A lysine in a short helix, just ahead of a glycine-containing turn, is the landmark of this site on a MerR family DNA-binding transcriptional regulator from the Bacillus cereus group. The binder is an antibody Fv. Every structure and outcome here comes from prediction, and none has been checked by experiment.

Target: MDCMEGIFTIKQISKMTGLTVHTLLYYEKIGLLNEVSRDINGYRQYSESDISWINFLIRLRITGMSVTGMKLFSNL

Starting Fv: VH: EVQLVESGPGLVQPSQSLSITCTVSGFSLTSYSVHWVRQSPGKGLEWLGVINIFGVPNYNAAFISRLSITKDNSKSQVFFKMNSLQPNDTAVYYCDRDDFFDYGLDYWGQGTLVTVSA VL: DVLMTQSPLSLPVSLGDQASISCRSSQTLLYDEDDIDLEWYLQKPGQSPKLLIYKASNRLYGVPDRFSGSGSGTDFTLKISRVEAEDLGVYYCFQDYADPYTFGGGTKLEIK

Backbone model:
């Protein structure tokens, strides 16, 4: 069993979205991604809503929006 | 079983655009991301970008101004377009499947040679 | 960009020799406490690259146990305990931890 329905590892998110693990960790550090829950072994667990948010951030970045702009937009 | 096949023009004139089609079989483009890598004598292997399972691309910053990757899931095809080619863009171009688990790029096409005339 | 430096560039061997290939990254590829995004590929003459090792030390299914990968954070080694003719070609290390993904320059394993 590779993963539970709707729960993903950071590497699975990376492979599904095309963002690197390094970028995902950076986005969490600066608040573009909320800190996610961790499993019993301490590994991050991501949800399908996290995937949707990440795809949205990728689309914003493609338009040329800076990381600072993305952070301001994500806070409303 | 899993197969990727690149189909490209072979020869391109300077400043023109390159279009390559990657046709895949044995897996669904809704389940696996597809990457593009090229190989040249001068620069070796270079990662160019990826199109994710949702159809959203991510490009190497060095190529972002002239690169477009799209796909058609129903045709099992990924489309690679690069503008403003120069002689140093001469390379073998590959499409690659990204493994869904812990592996890297686990299946590669045979590659298609693109020569940009000098 | 993460620079991947391989050595040697050319490694001439006799069949049956042990071979050792080095790869160094310009920044750590280790994340969390134990995950390393480092892969090894072999490109045989006239072929596309094929995956051998993932996560620095894990052999892909079907890869002979004469291949072993090891390393920490920034320093990685691929060893072949007894080189066979089908092992000849160019070996590449590859990192898929940070954008852009990058390859080493290659190590050509060839007959003396």

H: and L: mark heavy- and light-chain residues, numbered sequentially along each chain; unprefixed residues are the target's. The parent is the best design so far.

## Trial 1: CDR-H2 and CDR-H3

H:Val50Asp, H:Pro57Leu, H:Asp98Ala and H:Asp99Val together are predicted to be very harmful. The variant cannot be placed reliably. In the parent, H:Val50 rests on Gly18 and H:Pro57 on Ile62, while Lys15 forms a salt bridge with H:Asp98 and a hydrogen bond with the H:Asp99 backbone. Removing negative charge beside that lysine is one plausible cause.

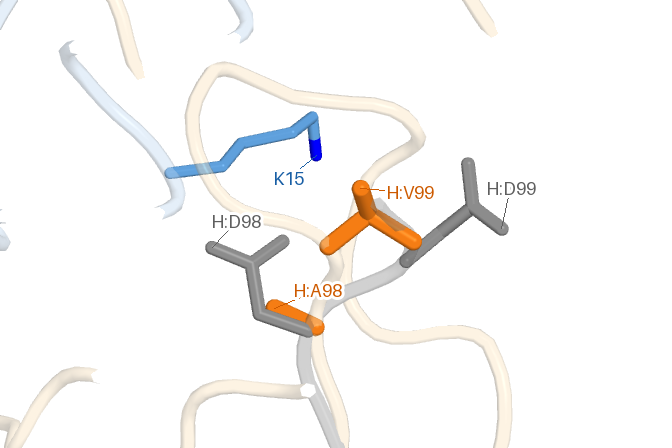
H:Asp99Val and H:Asp98Ala near Lys15, overlaid on the parent's pose, with old side chains gray, new ones orange and target residues blue. These views use one predicted model apiece and draw its polar contacts as dashes; the text goes by what most predictions agree on, which may be fewer bonds.

## Trial 2: H:33

H:Ser33Asn underperforms in silico. Asparagine bonds to the Lys15 backbone just as serine does. Elsewhere, H:Tyr59 gains contact with Ile62, but the L:Asp96 backbone loses its hydrogen bond to Lys11, which may be the cost.

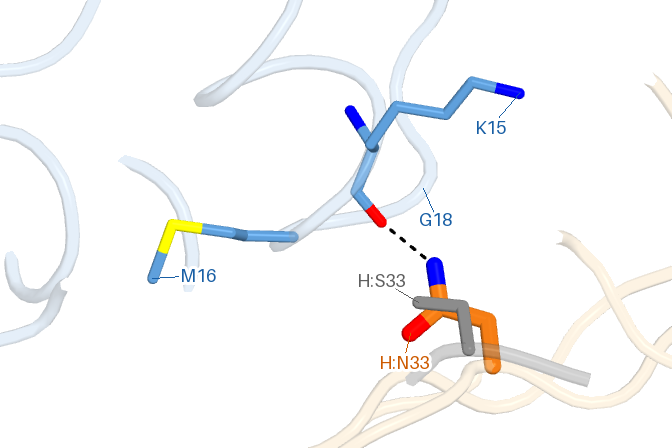
H:Ser33Asn with Lys15, Met16 and Gly18.

## Trial 3: L:96

With L:Asp96Glu, the modelled interface deteriorates. Aspartate holds Lys11 through a salt bridge and a backbone hydrogen bond. The longer glutamate pairs with Lys15 instead, which H:Asp98 already serves, apparently a poor exchange in this parent.

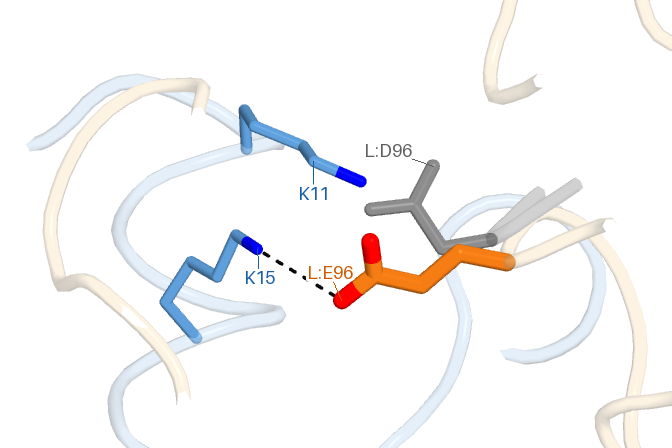
L:Asp96Glu with Lys11 and Lys15.

## Trial 4: H:58

H:Asn58Leu is favored by the calculation. Hydrogen bonds to Arg61 and the Gly18 backbone give way to nonpolar contact with Gly18 and Ile58. H:Phe100 also reaches Phe8, while H:Phe54 leaves Met16 and H:Pro57 loosens from Ile62. Covering this hydrophobic patch seems worth more than the polar contacts. This variant becomes the parent.

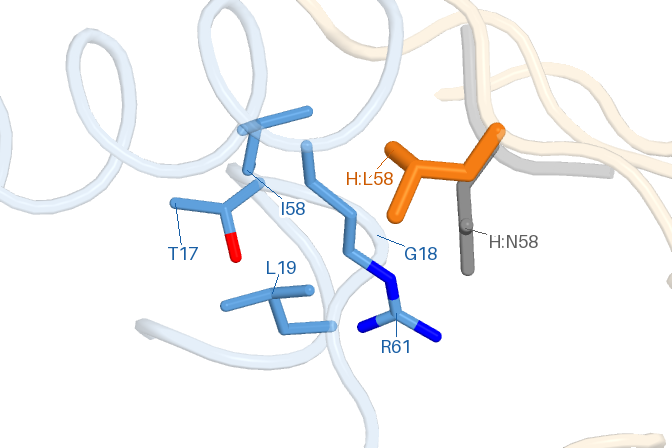
H:Asn58Leu with Gly18, Leu19, Ile58 and Arg61.

## Trial 5: CDR-H2, CDR-H3 and CDR-L1

H:Pro57Ile, H:Asp102Asn, H:Gly104Arg and L:Asp34Glu are predicted to destabilize the complex considerably. The arginine bonds to Ser14 but brings positive charge close to Lys11 and Lys15, just as H:Asp102Asn removes a nearby negative one. L:Glu34 drops the aspartate's hydrogen bond to Tyr43, and H:57 remains peripheral. Repulsion is a likely contributor, though it is not tested alone.

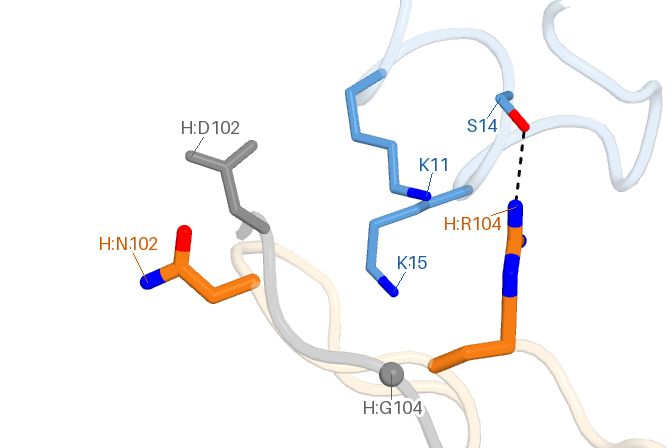
H:Gly104Arg and H:Asp102Asn with Lys11, Ser14 and Lys15.

## Trial 6: CDR-H3, CDR-L1 and CDR-L3

The modelled interface improves with H:Phe100Leu, H:Phe101Asp, L:Asp37Tyr and L:Asp96Thr. H:Leu100 lies against Lys15 and Met16, where phenylalanine spanned Phe8, Gln12 and Met16. H:Asp101 only grazes Lys15, though its charge suits the area. Both light-chain aspartates surrender their salt bridges to Lys11, but L:Tyr37 covers that lysine and Val21.

CDR-H2 gains contacts with Met16, Asn55 and Ile62, while H:Ser33 loses its bond to Lys15. Better nonpolar packing may outweigh the lost polar contacts. The credit belongs to the set, and all four substitutions carry forward.

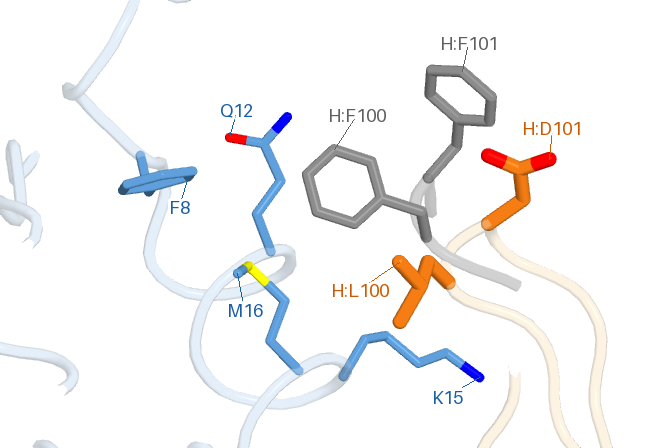
H:Phe100Leu and H:Phe101Asp with Phe8, Gln12, Lys15 and Met16.

## Trial 7: CDR-H2, CDR-H3 and CDR-L1

The calculation strongly disfavors H:Ile53Leu combined with the reversions H:Leu58Asn, H:Asp101Phe and L:Tyr37Asp. H:Leu53 still meets Met16, and H:101 stays marginal. H:Asn58 recovers its Gly18 hydrogen bond but abandons Leu19 and Ile58, and L:Asp37 recovers the Lys11 salt bridge but abandons Val21. Again, polar contacts appear to be a poor replacement for hydrophobic ones here.

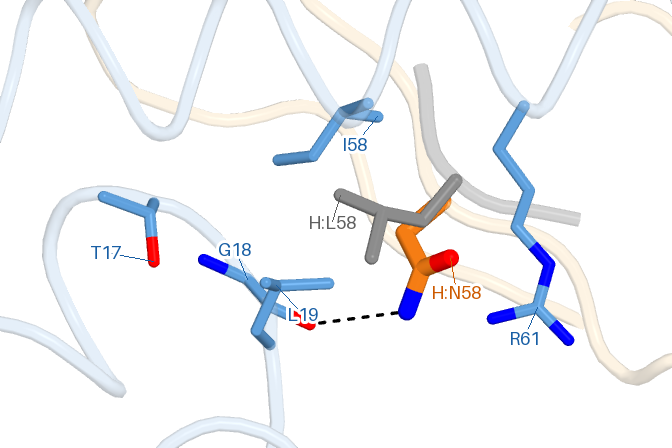
H:Leu58Asn with Gly18, Leu19, Ile58 and Arg61.

## Trial 8: CDR-L1 and CDR-L3

L:Asp32Ser, L:Tyr37Ala, L:Thr96Asp and L:Tyr101Pro underperform in silico. L:Ser32 trades contact with Tyr43 for a hydrogen bond to Arg44, and proline still touches Thr20. However, alanine cannot reach Lys11 or Val21, and L:Asp96 fails to recover its old salt bridge. L:Tyr31 also leaves Leu25, so thinner light-chain packing may explain the decline.

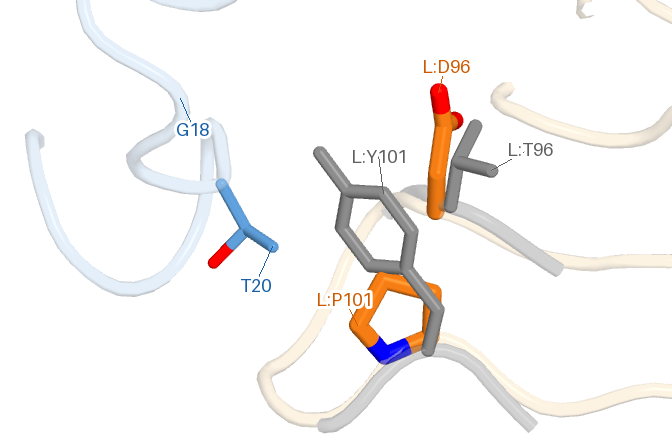
L:Tyr101Pro and L:Thr96Asp with Gly18 and Thr20.

## Trial 9: H:52

H:Asn52Ile alone is predicted to be severely harmful. No dependable binding arrangement emerges. The parent's asparagine sits against Thr17 and hydrogen-bonds to its backbone and to Asn55. Isoleucine can do neither kind of bonding, and its branched shape may also fit badly.

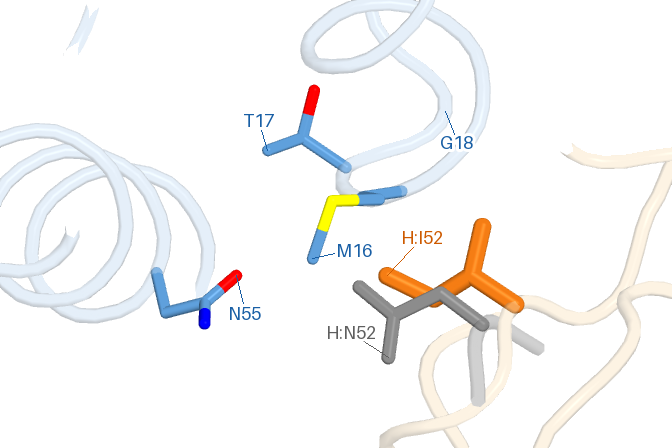
H:Asn52Ile with Met16, Thr17, Gly18 and Asn55.

## Trial 10: H:33

H:Ser33Asn is predicted to stabilize the complex, and it joins the parent. Serine has had no stable target contact since trial 6, and the longer asparagine restores the hydrogen bond to the Lys15 backbone. In trial 2 it merely replaced an existing bond, which probably explains the opposite outcomes.

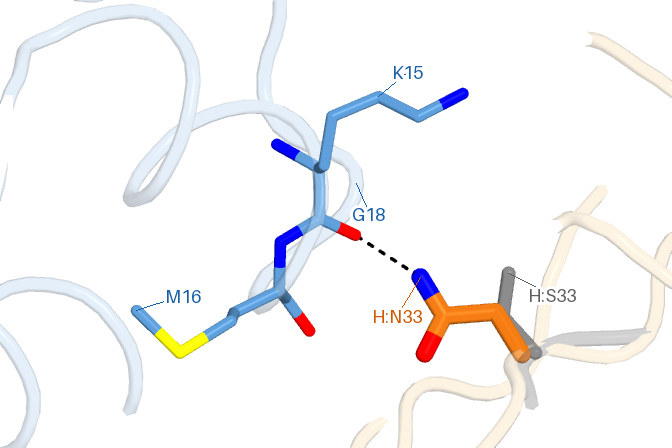
H:Ser33Asn with Lys15, Met16 and Gly18.

## Trial 11: CDR-H1, CDR-L1 and CDR-L3

With H:Asn33Ser, L:Asp32Ser, L:Tyr37Leu and L:Tyr101Pro, the modelled interface deteriorates sharply. The restored Lys15 bond disappears, and L:Ser32 makes no lasting contact. L:Leu37 keeps Val21 but not Lys11. Proline loses both the Thr20 contact and the hydrogen bond that L:Tyr101 now makes to the Gly18 backbone. These losses probably add up.

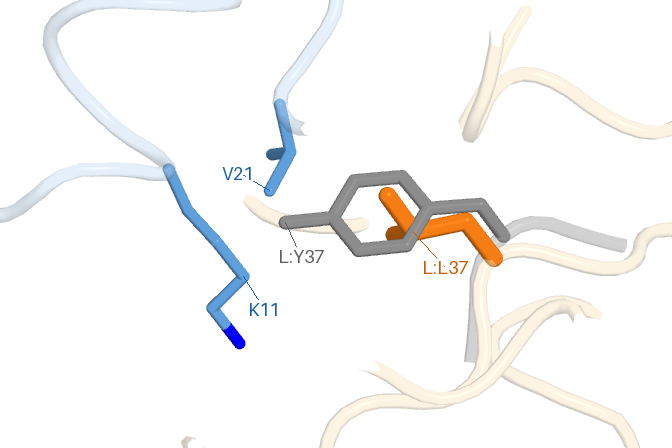
L:Tyr37Leu with Lys11 and Val21.

## Trial 12: CDR-H2, CDR-L1 and CDR-L3

H:Leu58Phe, L:Asp32Tyr, L:Tyr37Asp and L:Asp99Ala are heavily disfavored by the calculation. With no trustworthy pose, only the parent's contacts offer clues. Phenylalanine may crowd the leucine's place against Leu19 and Ile58, L:Asp99Ala removes a salt bridge to Arg61, and L:Tyr37Asp removes the ring covering Lys11 and Val21.

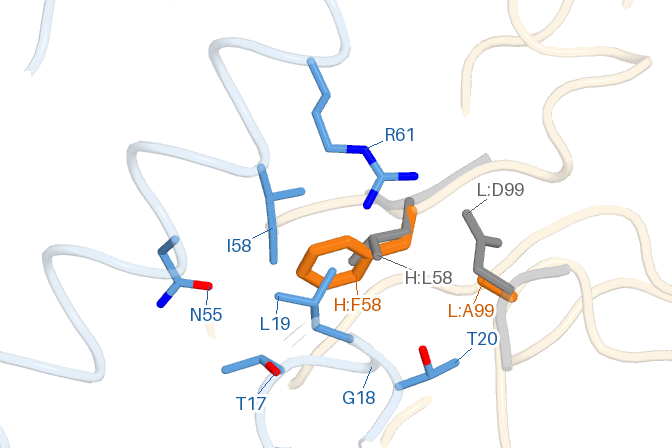
H:Leu58Phe and L:Asp99Ala, overlaid on the parent's pose, with Leu19, Thr20, Ile58 and Arg61.

## Trial 13: CDR-H1, CDR-H3, CDR-L1 and CDR-L3

H:Asn33Trp, H:Leu100Pro, L:Tyr37Trp and L:Tyr101Phe underperform badly in silico. The docking is again too uncertain to read. Tryptophans may be too bulky beside the Lys15 backbone and Val21, proline could distort the loop at Met16, and phenylalanine lacks the hydroxyl available to bond with Gly18. Their effects cannot be separated.

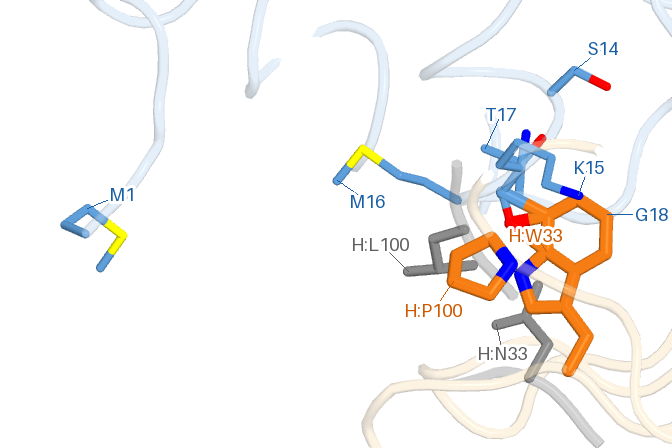
H:Asn33Trp and H:Leu100Pro with Lys15, Met16, Thr17 and Gly18.

## Trial 14: H:103

H:Tyr103Leu is predicted to be harmless, with essentially no change. Both residues bond to Lys15 through their own backbone, so the side chain seems to matter little. The parent keeps tyrosine.

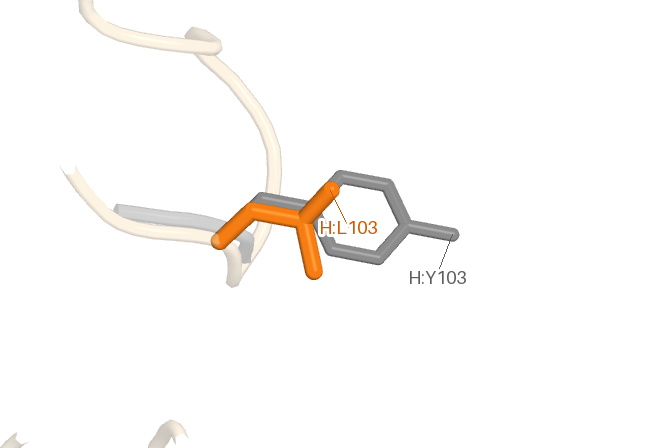
H:Tyr103Leu, with no target residue near enough to draw.

## Trial 15: CDR-H2, CDR-L1 and CDR-L3

The calculation disfavors H:Asn52Leu, H:Leu58Ala, L:Tyr31Thr and L:Tyr97Ser. The Fv shifts, gaining CDR-H3 contacts with Lys15 and losing CDR-H2 contacts with Met16, Ile51 and Asn55. H:Leu52 touches Thr17 and Gly18 without hydrogen bonds, and H:Ala58 falls short of Leu19 and Ile58. L:Thr31 keeps Leu25 but loses Ile10, Val21 and Arg44, while L:Ser97 keeps His22 but loses Val21.

The decline is milder than with H:Asn52Ile, so missing hydrogen bonds may not fully explain trial 9.

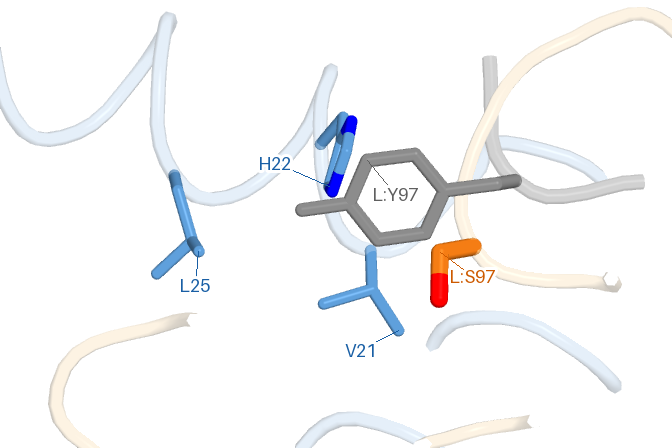
L:Tyr97Ser with Val21, His22 and Leu25.

## Trial 16: H:53

H:Ile53Glu is predicted to destabilize the complex greatly. Isoleucine nestles against Met16, whereas glutamate only brushes it. A carboxylate beside this nonpolar side chain probably pays to shed water and gains no partner.

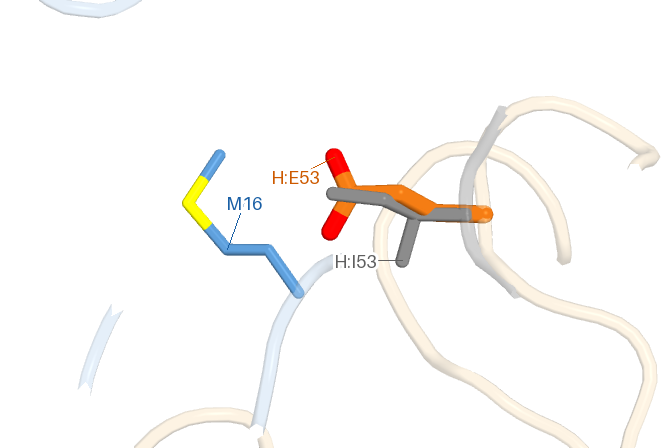
H:Ile53Glu with Met16.

## What the predictions favor

The best design is the trial 10 variant, carrying H:Ser33Asn, H:Asn58Leu, H:Phe100Leu, H:Phe101Asp, L:Asp37Tyr and L:Asp96Thr. It far outperforms the start in silico, and its interface is predicted with confidence.

Final Fv: VH: EVQLVESGPGLVQPSQSLSITCTVSGFSLTSYNVHWVRQSPGKGLEWLGVINIFGVPLYNAAFISRLSITKDNSKSQVFFKMNSLQPNDTAVYYCDRDDLDDYGLDYWGQGTLVTVSA VL: DVLMTQSPLSLPVSLGDQASISCRSSQTLLYDEDDIYLEWYLQKPGQSPKLLIYKASNRLYGVPDRFSGSGSGTDFTLKISRVEAEDLGVYYCFQTYADPYTFGGGTKLEIK

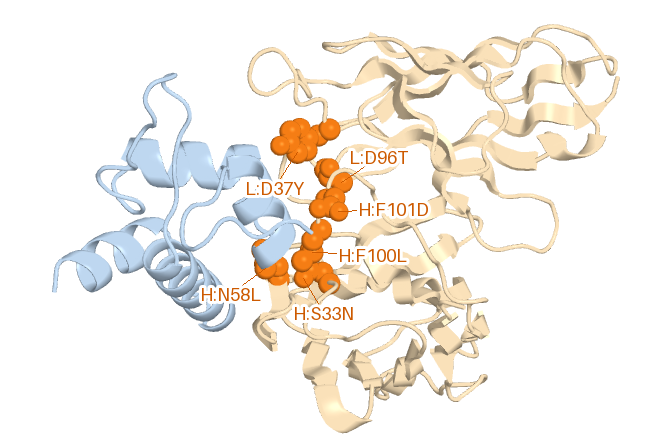
The final complex, with the target pale blue, the binder pale orange and side chains that differ from the start as orange spheres.

The predictions favor nonpolar side chains over the hydrophobic surface: isoleucine at H:53 for Met16, and leucine at H:58 for Leu19 and Ile58. Beside them, the backbone around the turn wants hydrogen-bond partners, namely asparagine at H:52 and, once serine no longer reaches, at H:33. Single substitutions support all of these choices.

Grouped substitutions suggest keeping CDR-H3 acidic, with H:Asp98 facing Lys15 and H:Asp102 facing Lys11, and keeping L:Asp99 opposite Arg61. They also favor tyrosines at L:31, L:37 and L:97 around Val21, and at L:101 over Thr20. H:103 contributes through its backbone and tolerates leucine.

Avoid charge against Met16, a β-branched hydrophobe at H:52 and, more tentatively, positive charge near the lysines or trading hydrophobic coverage for a salt bridge.